Tuning a minibinder against MabA

The target is the bacterial 3-oxoacyl-[acyl-carrier-protein] reductase MabA: MTRRLAGRGAVVTGASRGLGRAIALALAAEGAAVAVAGRTEQVWDDRLPGTIGETVADIEAAGGRAIAVRADLTERDDVARLVTEARDTLGPITILVNNAAFTAPGRPPVPGAPPRAKPARPTDGKPRWPGFLSIPLAAYRRHFEISVFAAYELMQSACPDMIAAGGGWVVNITSVASRLPGDGPYPDRSGGVLPGYGGAKAALEHLTQCAAFDLAGHNIAVNALAPSKPVFTPGLAYYAREFADTASADEFARAAVELALVDASVVTGRTIGHHEVLDGSFRPFRRE

The starting binder has 86 residues: SDDEIIEAMGELKVAYMQSEDPEEADDLMEEYIELQEEFIENNPDIPNLTESEMKDLLKLFASAFGLDDFNLDNPDQIMLLMEIIF

Computed backbone of the complex, before any changes:
């Protein structure tokens, strides 16, 4: 096994579970020292899988190096400190993976407080998927806080290290939800949209290319990575990233590793599907 | 039952999408993830479903989520539906 990232410091956000955890493990397996960032360091509810502490423990058990960095990406002070805390222990941060979009599990319990009550499940009939008029600004804003504003600040915090090191890599995790519904008119409105989540991911893709443009003179590659659009196959786990330890999660994580190895003079400012990374084409993740 | 889990997931996801309170949103998402894990545990063969079986499953989820109009012949809408559910 080649340790292609030996000597590199990396930060991965949203790394307690899912794709962020898989990416952190894959980077560490290649020899990177990984700051595993998220809100929850310790298991506080046995029903909620995954903590950043568990991700760190798994990396260490495999012979890698990692630290847990507690950060709530909706808290500006936490975001401002995240890279500094990672650098202080791991050395210069030359790889940044912005993966956070949903930071679960929730808040750690207050010591001595009674256990939180579960939210009541709605008991009414079939829900309606919320349209534009039914999504409050607070719900819409939350997607931007985590996926755009935090990524913006973390990139600005990490880039000085990359410049001093003579190069670096940013991988911003995006989604098919960033795609526009197409030009109107819309006589047939089949399908759904995700204006908060998808809008934030679209903004992240724009930020990715703008940052890549400005950082090209510093040998810093800035790319966005999305799950590819496969046909229906026996590999449903490919789409269902929450299916435990699926081959799809491993493939996605491997694609993130490959983007942390690209030559910035060749591959930067792109939004790429993970299969297009793995097959080496680097074809754009575009609406066709 | 699996049908009850799917229906509860739809109710929780829609409530999550409309929540103004970040604390409530966190609690809704925590319960959603618990049900998602229960569904996956009950259905270990999901990765091996045929295309037809997968489309039937996605129709159940779309209905429970109030997304009945998804075009299951459109790969982008399938990917979007999968991202919403999982």

The site on MabA includes a loop rich in prolines and positive charges, running from R116 to P130, and a largely nonpolar surface around V176, L194 and P227 to F232. All structures and binding changes here come from computation, and none has been measured.

Each round alters the running best, initially the starting binder. Changed residues belong to the binder, and the partners they touch belong to the target.

Q: In round 1, E31 forms salt bridges with K118 and R121, and I78 rests on F232. Do E31D and I78M make this a weaker binder?

A: No, predicted binding is about the same, and neither is kept. The shorter D31 pairs with R116 instead, while M78 finds no steady partner. The basic loop seems to offer an acid several options.

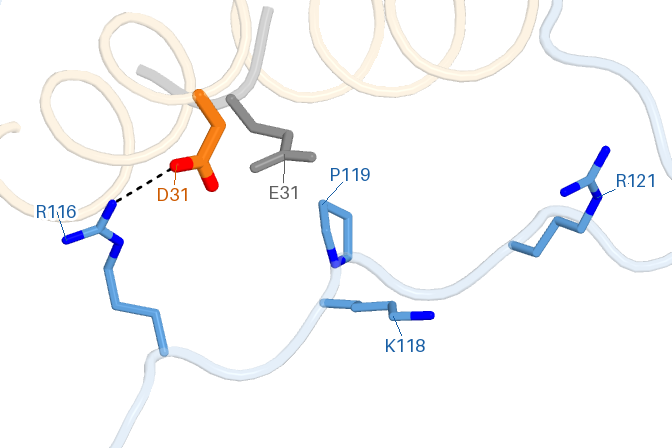
E31D near target R116, K118 and R121, with the old side chain gray, the new one orange and target residues blue. Throughout, dashed lines are the polar contacts of just the one model drawn; the discussion ignores those that don't recur across predictions.

Q: In helix 4, D76 grazes V176 and K229, while M79 lies against V176, P227 to P230 and Y239. What's the verdict on D76T with M79L?

A: Indifferent: no real change is predicted, so the running best stands. T76 touches L180 and hydrogen-bonds to E288. L79 gives up S228 to P230 but reaches F243, so gains and losses may cancel.

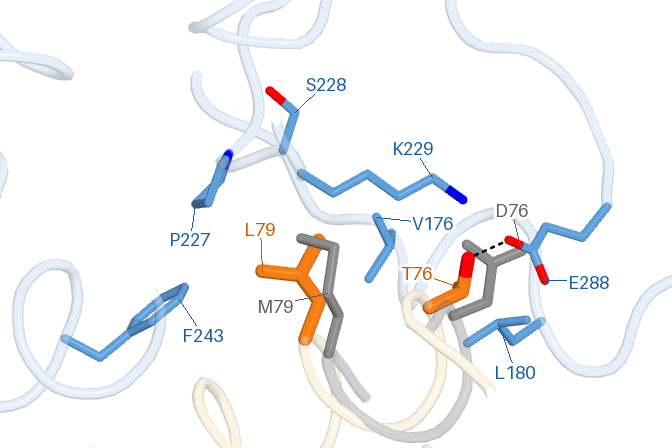
M79L and D76T with target V176, L180, P227, F243 and E288.

Q: V14 in helix 1 sits against P127 to P130, and loop residue D69 contacts S190 and G191. Would dropping V14S with D69N from the panel mean missing a better binder?

A: No, it is predicted to bind about as well, and is set aside. S14 trades its packing for a hydrogen bond to the R128 backbone, and N69 adds one to the R189 backbone. These bonds may offset the lost nonpolar contact.

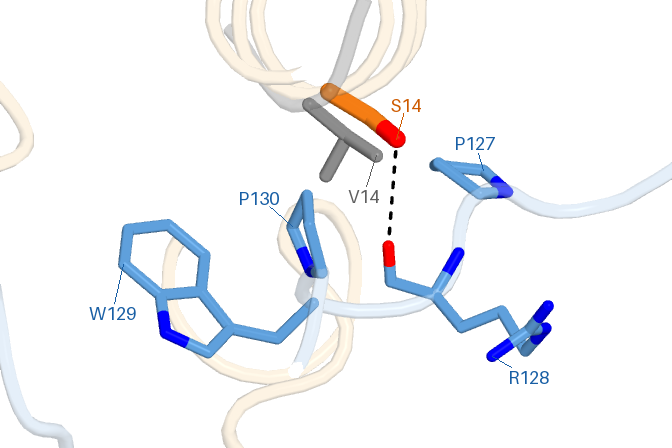
V14S beside target P127, R128, W129 and P130.

Q: Loop residue D68 pairs with K126, and I78 touches F232. Can D68E with I78R be regarded as beneficial?

A: No, the pair is inconsequential in the prediction and is not kept. E68 only brushes K126, and R78 makes no lasting contact. Neither original interaction appears essential.

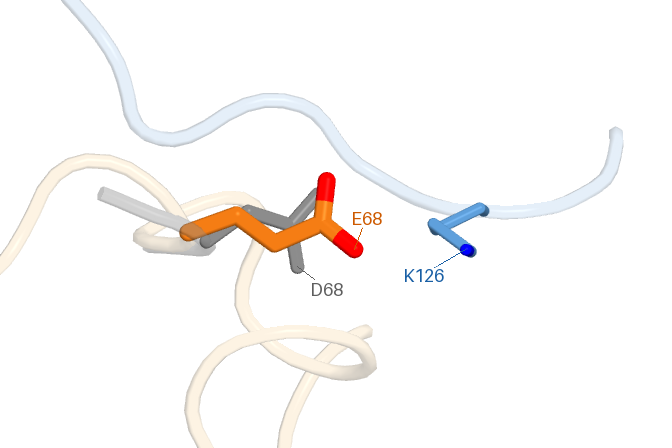
D68E beside target K126.

Q: In helix 1, E11 rests on P122 and P127, while Q18 touches P130 and hydrogen-bonds to the S134 backbone. Do E11Q and Q18L make this a better binder?

A: Yes, predicted binding improves, and this becomes the running best. Q11 hydrogen-bonds to the backbone of P122 and G125, and L18 lies against P130 and S134. Elsewhere, binder Y16 and A25 gain contacts with target R142. An amide can donate hydrogen bonds to backbone carbonyls where glutamate cannot, and leucine suits a proline surface. Either change could explain the gain.

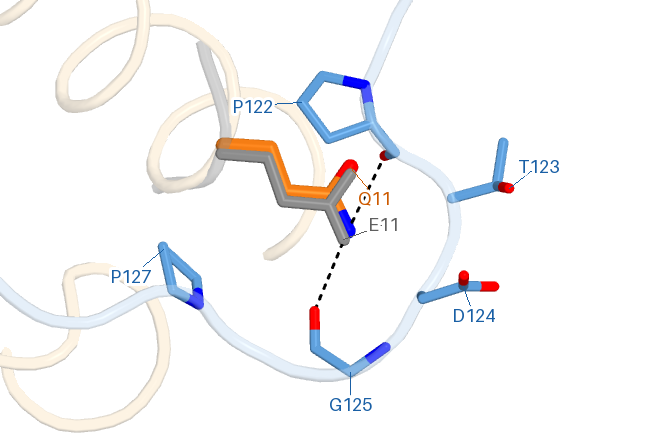
E11Q with target P122 to G125 and P127.

Q: Q11 now bonds to P122 and G125, V14 touches P127, W129 and P130, and loop residue F70 meets G191. Would you expect Q11F, V14L and F70Y to help engagement?

A: No, they are expected to hinder it severely, and are discarded. F11 spreads over A120 to P122 and P127 but loses the hydrogen bonds. L14 adds R128, Y70 stays on G191, and binder Y16 and A25 lose their new contacts with target R142. Lost bonding or extra bulk may unsettle helix 1, though no single change can be blamed.

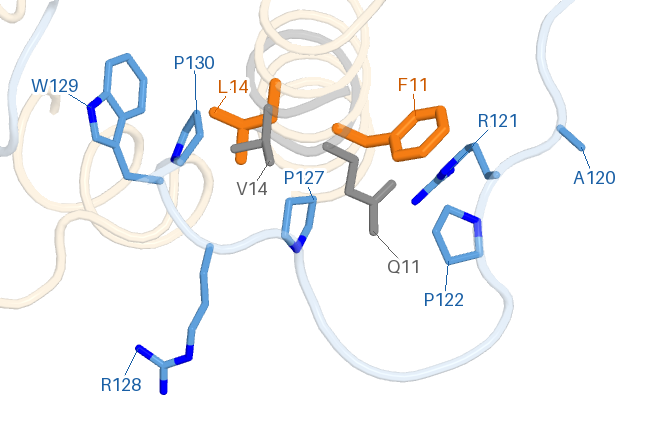
V14L and Q11F with target A120 to P122 and P127 to P130.

Q: In helix 4, P75 touches P230, M79 covers V176, P227, S228 and P230, and I84 meets W129 and L194. Do P75E, M79I and I84L weaken binding?

A: No, modelled binding is stronger, and all three join the running best. E75 forms a salt bridge with K229, which binder D76 gives up. I79 adds K229 to its packing, L84 keeps the same partners, and binder Y16 gains contacts with target T103. The new charge pair or a better nonpolar fit may be responsible.

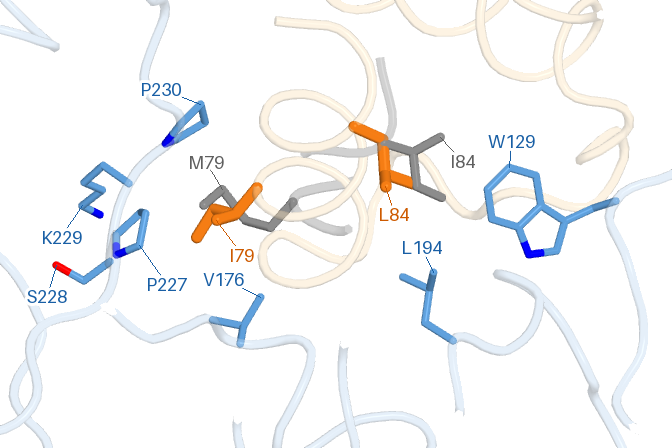
M79I and I84L with target W129, V176, L194 and P227 to P230.

Q: M17 in helix 1 leans on W129, and I79 covers V176 and P227 to P230. What's the verdict on M17E with I79V?

A: Unfavorable: predicted binding is weaker, so neither is kept. E17 touches W129 and P130 and hydrogen-bonds to H143. V79 loses S228 to P230 and picks up Y239. Leucine shed the same contacts in round 2 without a net penalty, so the cost may lie in valine's smaller size or in placing a charge beside W129.

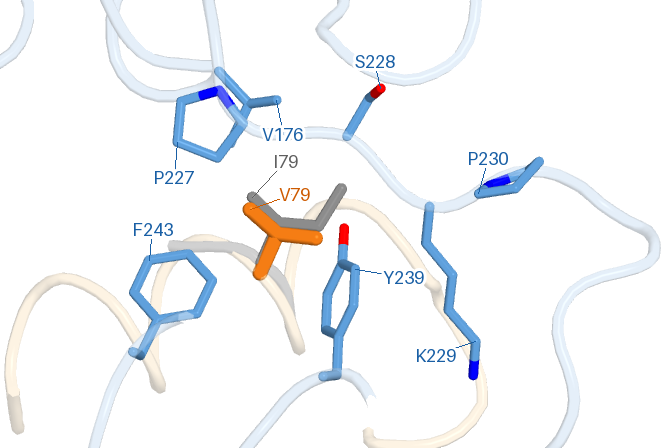
I79V with target V176, P227 to P230 and Y239.

Q: E34 in helix 2 pairs with K118, and loop residue L67 touches W129. I'm tempted to skip E34L with L67F. Would I miss a better binder?

A: No, computed binding is much the same, and the running best stays. L34 meets R47 and L48, while F67 keeps W129 and adds G191 and G192. Binder Y16 loses its hold on target T103, perhaps cancelling the added packing.

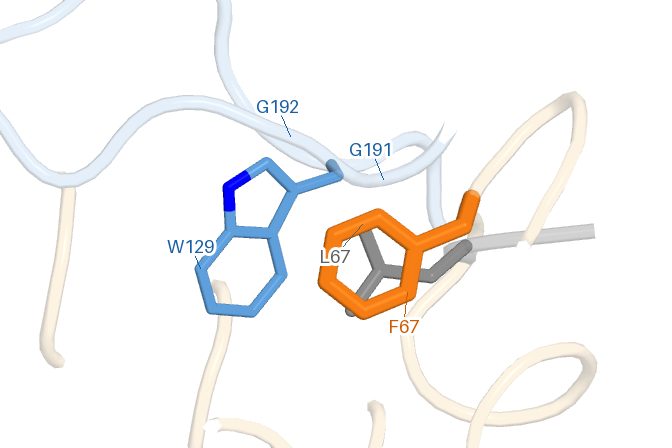
L67F with target W129, G191 and G192.

Q: D3 in helix 1 has no steady partner. In helix 2, E37 pairs with R17, touches G235 and bonds to the L236 backbone, while E41 pairs with R241. Can D3E, E37D and E41K be considered beneficial?

A: No, their predicted effect is negligible, and they are left out. D37 retains only the R17 salt bridge, and neither E3 nor K41 engages the target. The bridge to R241 looks dispensable.

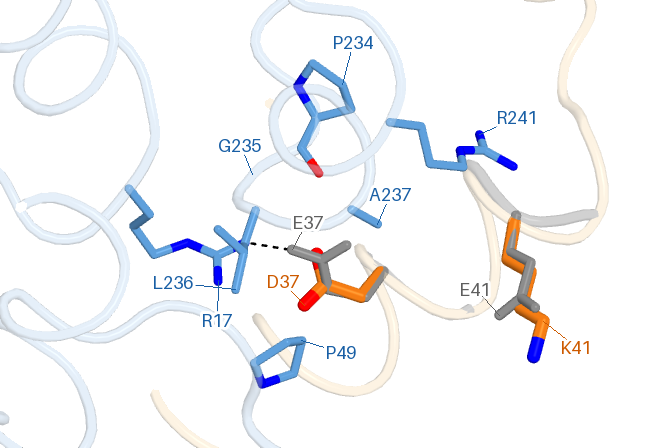
E37D and E41K with target R17, G235, L236 and R241.

Q: I33 in helix 2 rests on R17 and P105, while E37 and E41 pair with R17 and R241. Do I33F, E37D and E41K make a better binder?

A: No, it is computed to be much the same, and none is kept. F33 has the same partners as isoleucine, D37 holds R17, and K41 again lacks a partner. The larger ring apparently finds little more to grip.

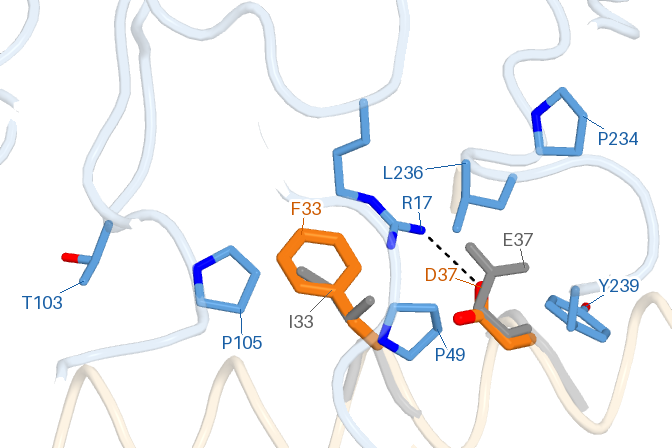
E37D and I33F with target R17, P105 and L236.

Q: A15 in helix 1 skims P122, loop residue I46 rests on F232, and D76 touches V176. Would you expect A15Y, I46L and D76G to help?

A: No, they are predicted to hinder engagement, and are dropped. Y15 settles on P122, L46 keeps F232, and G76 hardly reaches V176. Binder K13 and V14 lose target W129. Glycine may loosen helix 4, or tyrosine may shift helix 1, but the contacts do not settle the cause.

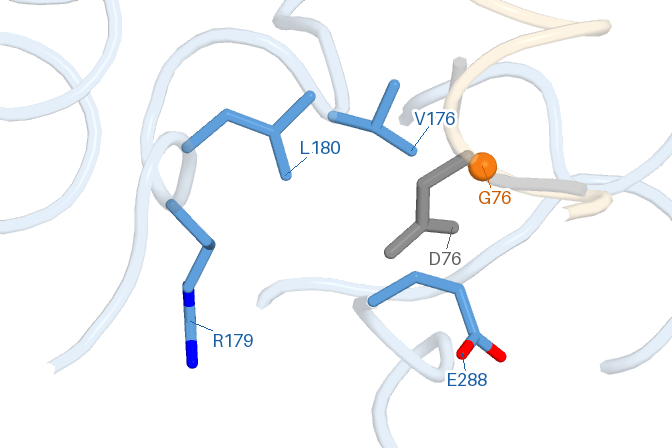
D76G with target V176, R179, L180 and E288.

Q: E37 contacts R17, G235 and L236, and L84 sits on W129 and L194. Do E37T and L84M make this a weaker binder?

A: No, predicted binding is essentially unchanged, and the running best remains. T37 exchanges its contacts for P49, while M84 adds F102 and Y197. Methionine's reach may compensate for the lost salt bridge.

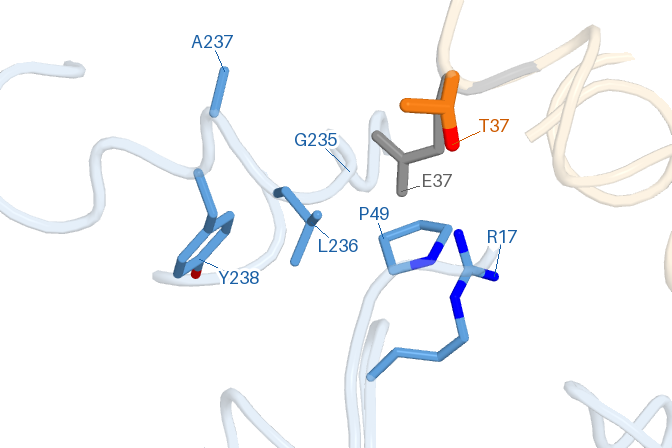
E37T with target R17, P49, G235 and L236.

Q: Loop residue P47 touches F232, and E37 still contacts R17, G235 and L236. What's the verdict on E37D with P47F?

A: Indifferent: modelled binding barely moves, and neither is adopted. D37 keeps the salt bridge and rests on P49, G235 and L236 without the backbone bond. F47 adds P234 and F243. Binder K13 and V14 again lose target W129, which may offset the extra packing.

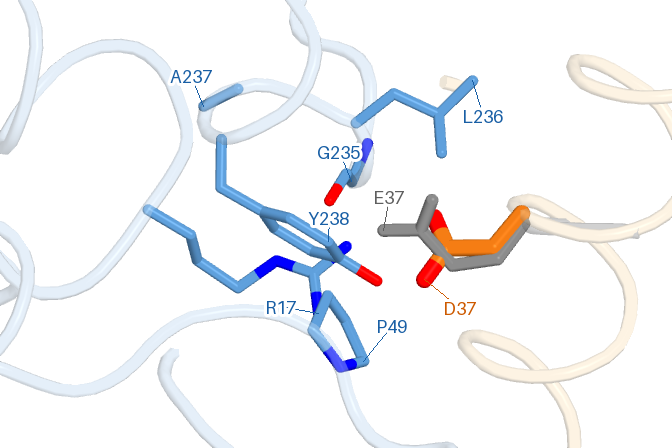
E37D with target R17, P49, G235 and L236.

The overall best comes from round 7. It carries E11Q, Q18L, P75E, M79I and I84L, and is predicted to bind far better than the start, with a confidently modelled interface: SDDEIIEAMGQLKVAYMLSEDPEEADDLMEEYIELQEEFIENNPDIPNLTESEMKDLLKLFASAFGLDDFNLDNEDQIILLMELIF

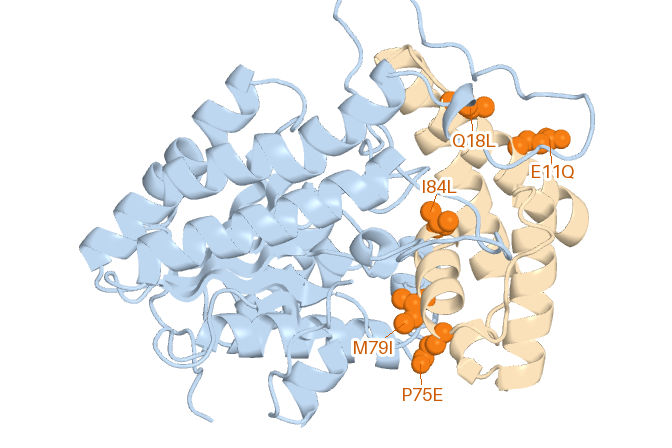
The final complex, with the target pale blue, the binder pale orange and side chains that differ from the start as orange spheres.

The predictions favor an amide at binder position 11 for the target's loop backbone, together with leucine at 18 against target P130. In helix 4 they favor the combination of glutamate at 75 for target K229, isoleucine at 79 and leucine at 84. These preferences emerge as groups, so individual credit is uncertain.

In the modelled interface, nonpolar binder residues V14, M17, F65, L67 and L84 surround target W129, and binder Y16 engages target F102, T103 and R142. Binder acids D26, D27, E30 and E31 meet the target's arginines and lysine. Binder positions 34, 37, 41, 68 and 78 appear tolerant.

The predictions disfavor the combinations that put extra bulk at 11 and 14, a charge at 17 with valine at 79, or tyrosine at 15 with glycine at 76. Simply enlarging a side chain to touch more of MabA brings no dependable predicted gain.